Researcher: The target is an SRPBCC family protein from Nocardiaceae: MMYEVRVVKTIAAPIEDVFEWMTNSDNYRRVPGVFAARVLRPGTPPPQGPGAVREVVTAGMKLTERIVELDRPVLMRYRVLTSFPPMRHESGSMSFHAENGGTTVTWVSRFESTAPILTGLASRALGAAVAVGFRGVLRTAGKELGGAK

The starting antibody Fv is: VH: EVQLQESGPSLVKPSQTLSLTCSVTGDSITSNAYSWIRKFPGNKLEYMGYILGNNKNKYHPSLKSRISITRDTSKNQHYLQLSSVTTEDTATYYCANTSLQYWGEGTLVTVSA VL: DIVLTQSPATLSVTPGDSVSLSCRASQSVNWNQHWYQQKSHESPRLLIKYVTELISGIPSRFSGSGSGTDFTLSINSVETEDFGMYFCQQRKIRLVTFGGGTKLEIK

Co-folded model of the target and the binder:
Amino acid sequence: MMYEVRVVKTIAAPIEDVFEWMTNSDNYRRVPGVFAARVLRPGTPPPQGPGAVREVVTAGMKLTERIVELDRPVLMRYRVLTSFPPMRHESGSMSFHAENGGTTVTWVSRFESTAPILTGLASRALGAAVAVGFRGVLRTAGKELGGAK
Amino acid sequence: EVQLQESGPSLVKPSQTLSLTCSVTGDSITSNAYSWIRKFPGNKLEYMGYILGNNKNKYHPSLKSRISITRDTSKNQHYLQLSSVTTEDTATYYCANTSLQYWGEGTLVTVSA
Amino acid sequence: DIVLTQSPATLSVTPGDSVSLSCRASQSVNWNQHWYQQKSHESPRLLIKYVTELISGIPSRFSGSGSGTDFTLSINSVETEDFGMYFCQQRKIRLVTFGGGTKLEIK
Repeated sequence: MMYEVRVVKTIAAPIEDVFEWMTNSDNYRRVPGVFAARVLRPGTPPPQGPGAVREVVTAGMKLTERIVELDRPVLMRYRVLTSFPPMRHESGSMSFHAENGGTTVTWVSRFESTAPILTGLASRALGAAVAVGFRGVLRTAGKELGGAK
Repeated sequence: EVQLQESGPSLVKPSQTLSLTCSVTGDSITSNAYSWIRKFPGNKLEYMGYILGNNKNKYHPSLKSRISITRDTSKNQHYLQLSSVTTEDTATYYCANTSLQYWGEGTLVTVSA
Repeated sequence: DIVLTQSPATLSVTPGDSVSLSCRASQSVNWNQHWYQQKSHESPRLLIKYVTELISGIPSRFSGSGSGTDFTLSINSVETEDFGMYFCQQRKIRLVTFGGGTKLEIK
């Protein structure tokens, strides 16, 4: 059963700045709970254009992901290649929309746990963890982009 | 297509406030964020700051105590005010969208006694 | 702040020459580097965004390359309409900065 995580946040900054912050995984090193974030294989253009493979490590999750598409400044699509806990990842995206309050980010990821039993419960637990991670990244982006009055 | 036009006085005396208006017209390309940039004699460009659609703004740190960027959405205009000007504020002033793809024609403001 | 250093300050060429303009950033700006042209009495005109993406309507003789801290604008076979100032610009988180410019002039 595919589980969908969808997190929405409006950040008080121009869309160009929000897009570049959110799509550069080097910024994730400053997110509480992220132990590592690095580019394993550069994309085109380097470092983090389409084709880039990135690694993110947190207390409860280690994953690698490939950037599939960058449509600046409105969309990034990616796919998780490997993960622990293991999952079957269908799709991931960040979309960006300029509004009077700043930039609204919609972060969507669809996946399921590959646990052999209780797959639905395992997918919900994984989804909860992913949602916490997404909110942490977005909160840090908001602090860094909006807090520099 | 988005079009921007600066207007305001071309001569300002030292210690006064420089006030400029940017009028925005256009079609479906609408940014709710706008910027001011100035070009000094000698071709040095300085990004002054931006304003978002909710009137939140961000300014160059060197200008923070003197600059105000405001907006009137009903007139589709945004404004630059720079207080306590000196001759060092003589420049051509441009408004632009935040991607800096669409620029106004620019207006030269001379600060002179 | 990120400082962009452009070289040379002035480049004198004959129409038909091919040229390269250099921009160096004091720290990495990744791909968030852009090129502008400004002719006398005109506003800056965006030529290339994100290092390599040519803006619609800009002649294909213009191209950009580089990454991180080192960027190059190339003009194959300069035409008389190309003379003017060229500015490097970066936008790494919140504040934009510009380079000091390169003047491309006729020899």

How does it sit?

Modeller: All structures and outcomes here are computed predictions, not measurements. Numbering is sequential along each chain; antibody residues carry VH or VL, and unlabelled residues are the target's.

VH Y50, VH L52 and VH T98 gather around P14, while VH N54 meets the N100 loop. VL R91 forms a salt bridge with D17, VL Y50 lies against E20 and R72, and VL W31 reaches P47.

Researcher: What does S to Y at position 99 of VH do?

Modeller: The serine rests against E16. The edit is predicted to be damaging. Tyrosine still touches E16 but adds no contact, so its bulk may fit poorly.

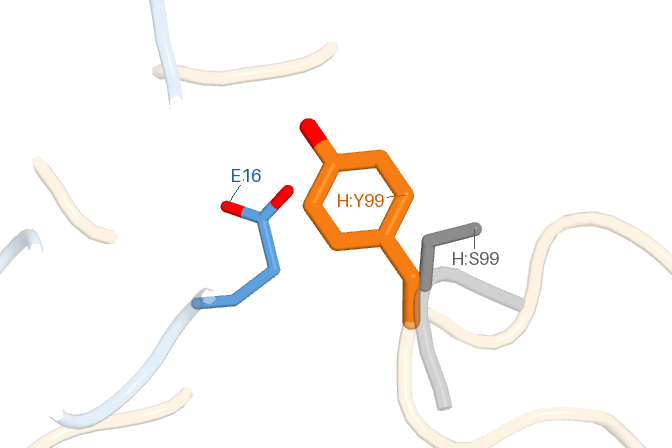
VH S to Y at position 99 beside E16, with the old side chain gray, the new one orange and target residues blue. The close-ups each come from a single predicted structure, whose polar contacts are dashed; the description keeps to bonds found in a majority of the models.

Researcher: And K to L at position 58 of VH?

Modeller: The lysine touches A148 and hydrogen-bonds to its backbone. Leucine is predicted to be tolerated. It only grazes L145 and A148, suggesting that bond is dispensable. Only improvements enter the baseline, so it stands.

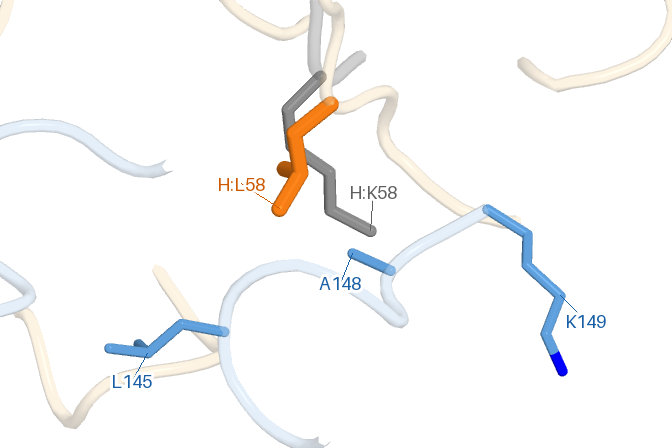
VH K to L at position 58, with L145, A148 and K149.

Researcher: N to Q at position 30 of VL?

Modeller: The asparagine brushes N24. The prediction is neutral, although the longer glutamine hydrogen-bonds to N24 and D26. Those bonds may merely replace bonds to water.

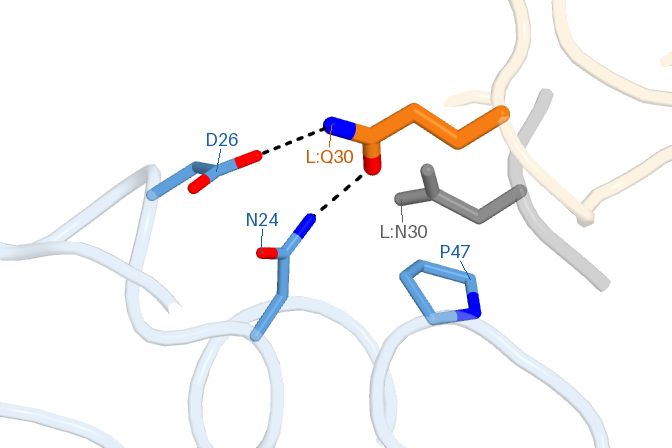
VL N to Q at position 30, with N24, D26 and P47.

Researcher: Y to K at position 50 of VL?

Modeller: The ring lies against E20 and R72. This edit is predicted to be severely damaging. Lysine forms a salt bridge with E20 but brings positive charge beside R72; repulsion and the lost ring probably outweigh the gain.

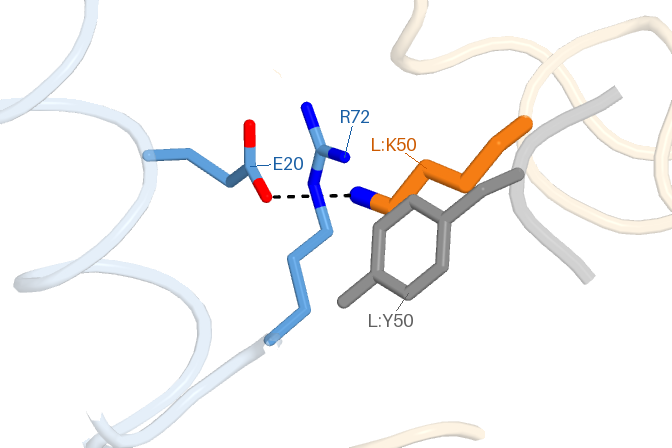
VL Y to K at position 50, with E20 and R72.

Researcher: What about S to H at position 99 of VH?

Modeller: Replacing the serine beside E16 is again predicted to be damaging. Histidine adds side-chain and backbone hydrogen bonds with E16, while VL R94 loses contact with L145. As with tyrosine, a ring may be too large.

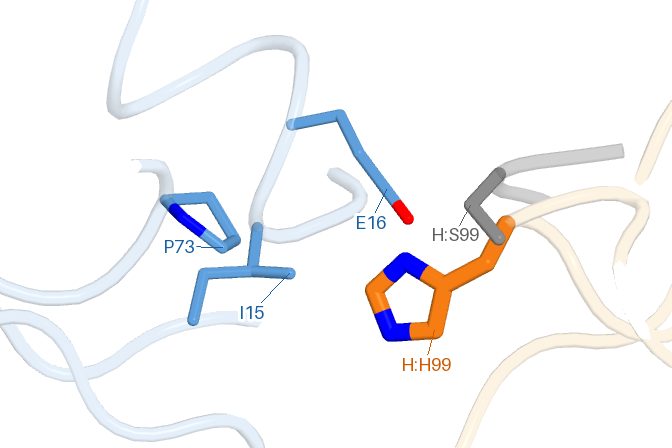
VH S to H at position 99, with I15, E16 and P73.

Researcher: Y to M at position 50 of VH?

Modeller: This tyrosine sits against P14. Methionine is predicted to be highly damaging. It still touches P14, but the pose shifts, parting VH N54 from N100 and VH S99 from E16. Aromatic rings pack well on proline, and a flexible chain may position it less firmly.

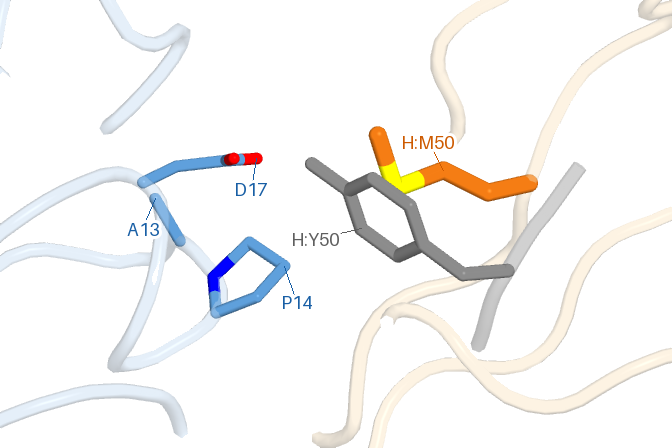
VH Y to M at position 50, with A13, P14 and D17.

Researcher: I to S at position 93 of VL?

Modeller: The isoleucine has no consistent target contact. Serine is predicted to be tolerated, and finds no partner either.

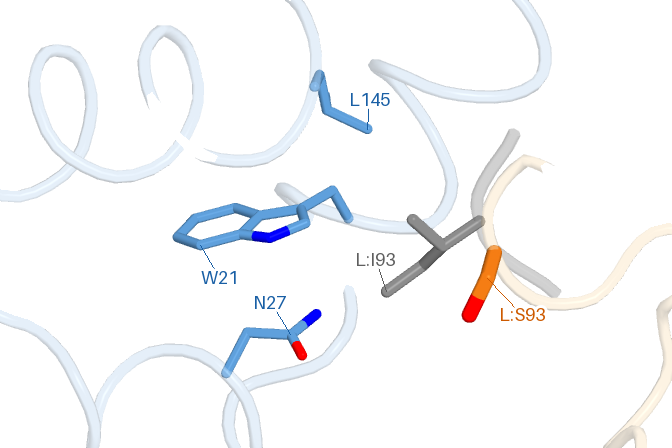
VL I to S at position 93, with W21, N27 and L145.

Researcher: A VH mutant combines Y to L at position 50 with L to M at position 52. How does it fare?

Modeller: Both original residues touch P14, and VH L52 also covers A12 and A13. Together the edits are predicted to be severely damaging. VH M52 keeps those contacts, but VH L50 scarcely reaches P14, and VH N54 loses N100. The missing ring is a plausible cause, though the edits aren't separated.

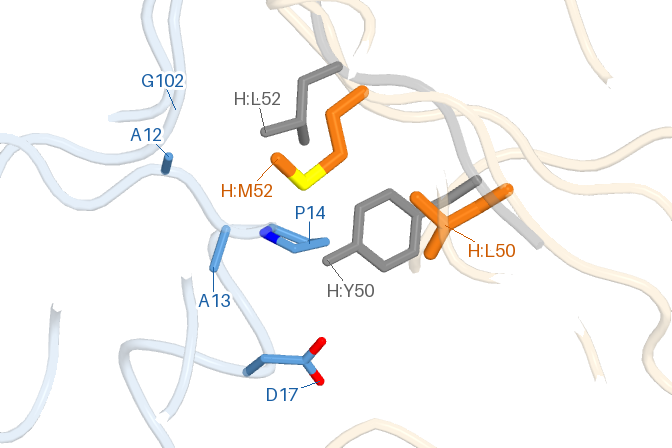
VH Y to L at position 50 and L to M at position 52, with A12, A13 and P14.

Researcher: N to Q at position 54 of VH?

Modeller: The asparagine touches N100 and G101, bonding backbone to backbone with N100. Little change is predicted. Glutamine loses these contacts, but VH T30 takes up a backbone bond with N100, perhaps compensating.

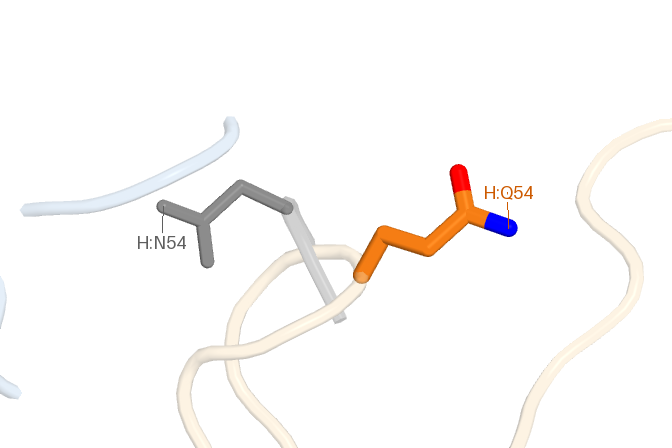
VH N to Q at position 54, with the old binder laid onto the new pose.

Researcher: R to G at position 94 of VL?

Modeller: The arginine bonds to the E144 backbone and leans on L145. Glycine is predicted to be advantageous and enters the baseline. It only skims D17, but VH N32 now touches P14 and A98 and bonds to the I15 backbone. Removing a long side chain may let the antibody settle differently.

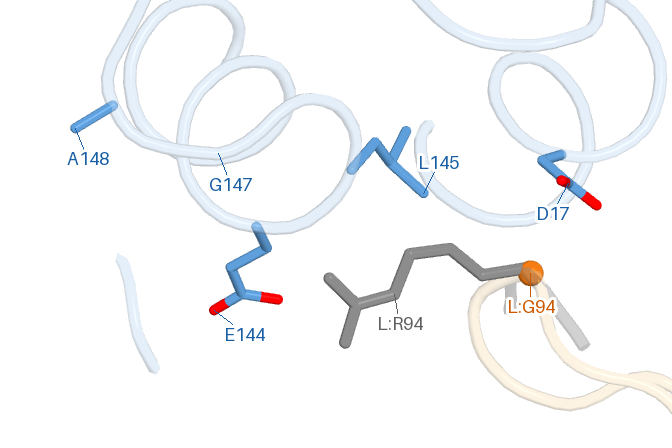
VL R to G at position 94, with D17, E144 and L145.

Researcher: K to N at position 56 of VH?

Modeller: In this baseline, the lysine touches A12 and bonds to the G146 backbone. The edit is predicted to be tolerated and isn't kept. Asparagine grazes A12 and G101. VH N32 loses its new contacts while VH T98 and VH S99 gain bonds to E16, possibly an even trade.

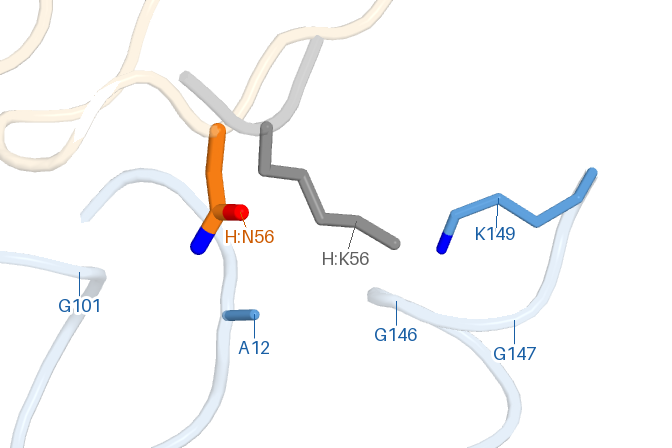
VH K to N at position 56, with A12, G101 and G146.

Researcher: K to H at position 92 of VL?

Modeller: The lysine has no lasting target contact. Histidine is predicted to be advantageous, so it carries forward. It too lacks a partner. Neighbouring VL I93 now meets W21, while VH K56 loses its packing on A12 and VL Y50 a bond to E20. These contacts don't clearly explain the gain.

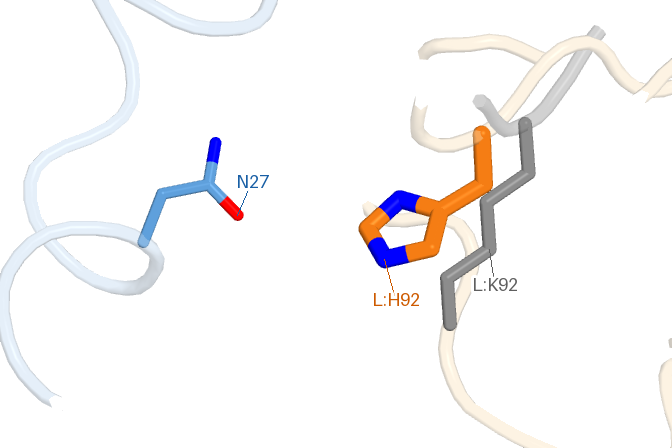
VL K to H at position 92, with N27.

Researcher: In VL, Y to D at position 50 together with I to H at position 93?

Modeller: The tyrosine touches E20 and R72, the isoleucine W21. The pair is predicted to be damaging. Aspartate retains only R72, and histidine trades W21 for a backbone hydrogen bond with E20. An acid near E20 may be unfavorable, but either edit could be responsible.

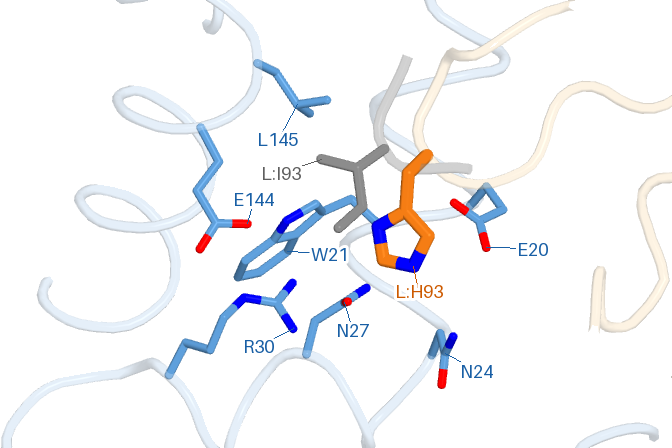
VL I to H at position 93, with E20 and W21.

Researcher: What does K to N at position 56 of VH do on the current baseline?

Modeller: Here the lysine only brushes A12. The outcome is again predicted to be neutral, with asparagine making similarly faint contact.

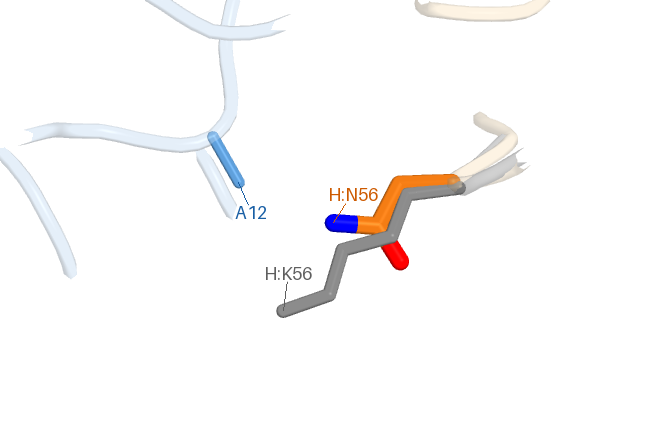
VH K to N at position 56, with A12.

Researcher: T to S at position 98 of VH, with W to Q at position 31 of VL?

Modeller: The threonine touches P14; the tryptophan bonds to E20 and contacts P47, Q48 and R72. This mutant is predicted to be advantageous and becomes the baseline. Serine hydrogen-bonds to E16, while glutamine bonds to the P46 backbone and keeps P47. VL R91 adds a salt bridge with E16, and VH T30 a backbone bond with N100. Smaller polar groups may fit better, though neither edit can be credited alone.

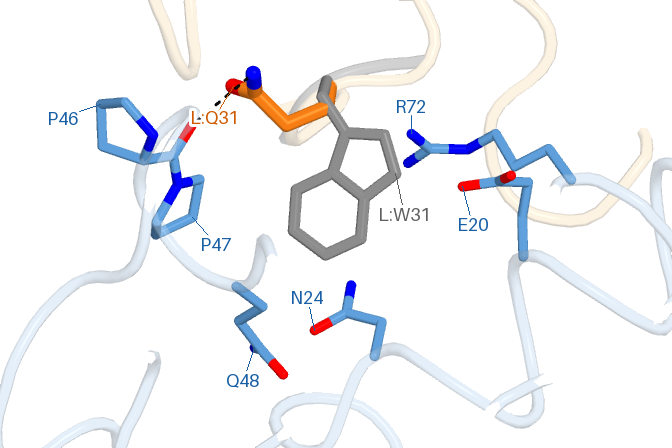
VL W to Q at position 31, with E20, P46, P47, Q48 and R72.

Researcher: K to F at position 58 of VH?

Modeller: The lysine now bonds to the L145 backbone. Phenylalanine is predicted to be tolerated, leaving the baseline unchanged. It rests against K149 instead; like leucine, it suggests charge is unnecessary here.

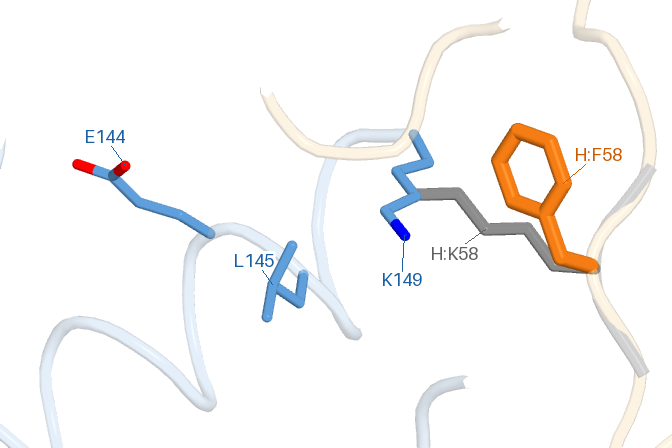
VH K to F at position 58, with E144, L145 and K149.

Researcher: Y to F at position 50 of VH?

Modeller: The tyrosine still sits on P14. Removing its hydroxyl is predicted to be tolerated, without gain. Phenylalanine keeps the contact; given the methionine result, the ring seems to be what matters.

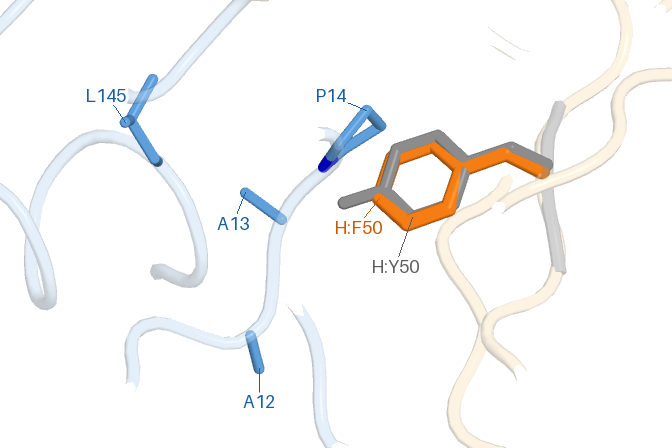
VH Y to F at position 50, with A12, A13 and P14.

Researcher: Which design is best overall?

Modeller: The one carrying VH S98, VL Q31, VL H92 and VL G94, predicted to be far better than the start, with a confidently modelled interface: VH: EVQLQESGPSLVKPSQTLSLTCSVTGDSITSNAYSWIRKFPGNKLEYMGYILGNNKNKYHPSLKSRISITRDTSKNQHYLQLSSVTTEDTATYYCANSSLQYWGEGTLVTVSA VL: DIVLTQSPATLSVTPGDSVSLSCRASQSVNQNQHWYQQKSHESPRLLIKYVTELISGIPSRFSGSGSGTDFTLSINSVETEDFGMYFCQQRHIGLVTFGGGTKLEIK

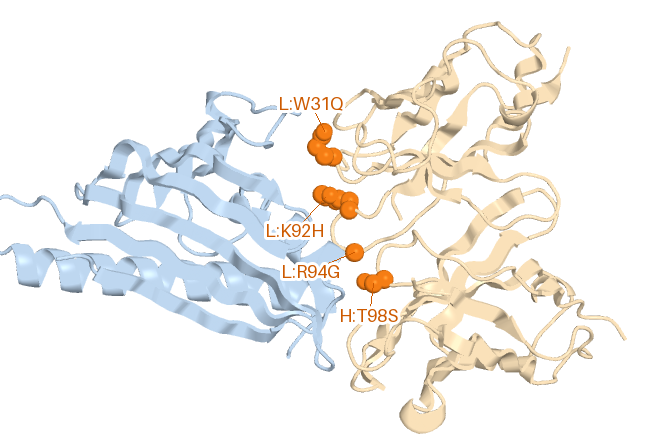
The final complex, target pale blue and binder pale orange, with side chains that differ from the start as orange spheres.

Researcher: What does this target want from a binder?

Modeller: The predictions favor an aromatic ring at VH position 50 against P14, with VH L52 alongside and backbone bonds to N100. At the acidic E16 and D17, they favor small polar residues at VH positions 98 and 99, with VL R91 supplying positive charge. They also favor tyrosine at VL position 50 across E20 and R72, VL G94, VL H92, and VL Q31 by P46 when paired with VH S98. VH positions 54, 56 and 58 appear more forgiving.

They argue against losing the ring on P14, placing bulky rings at VH position 99, or putting charge between E20 and R72, even when that adds a salt bridge.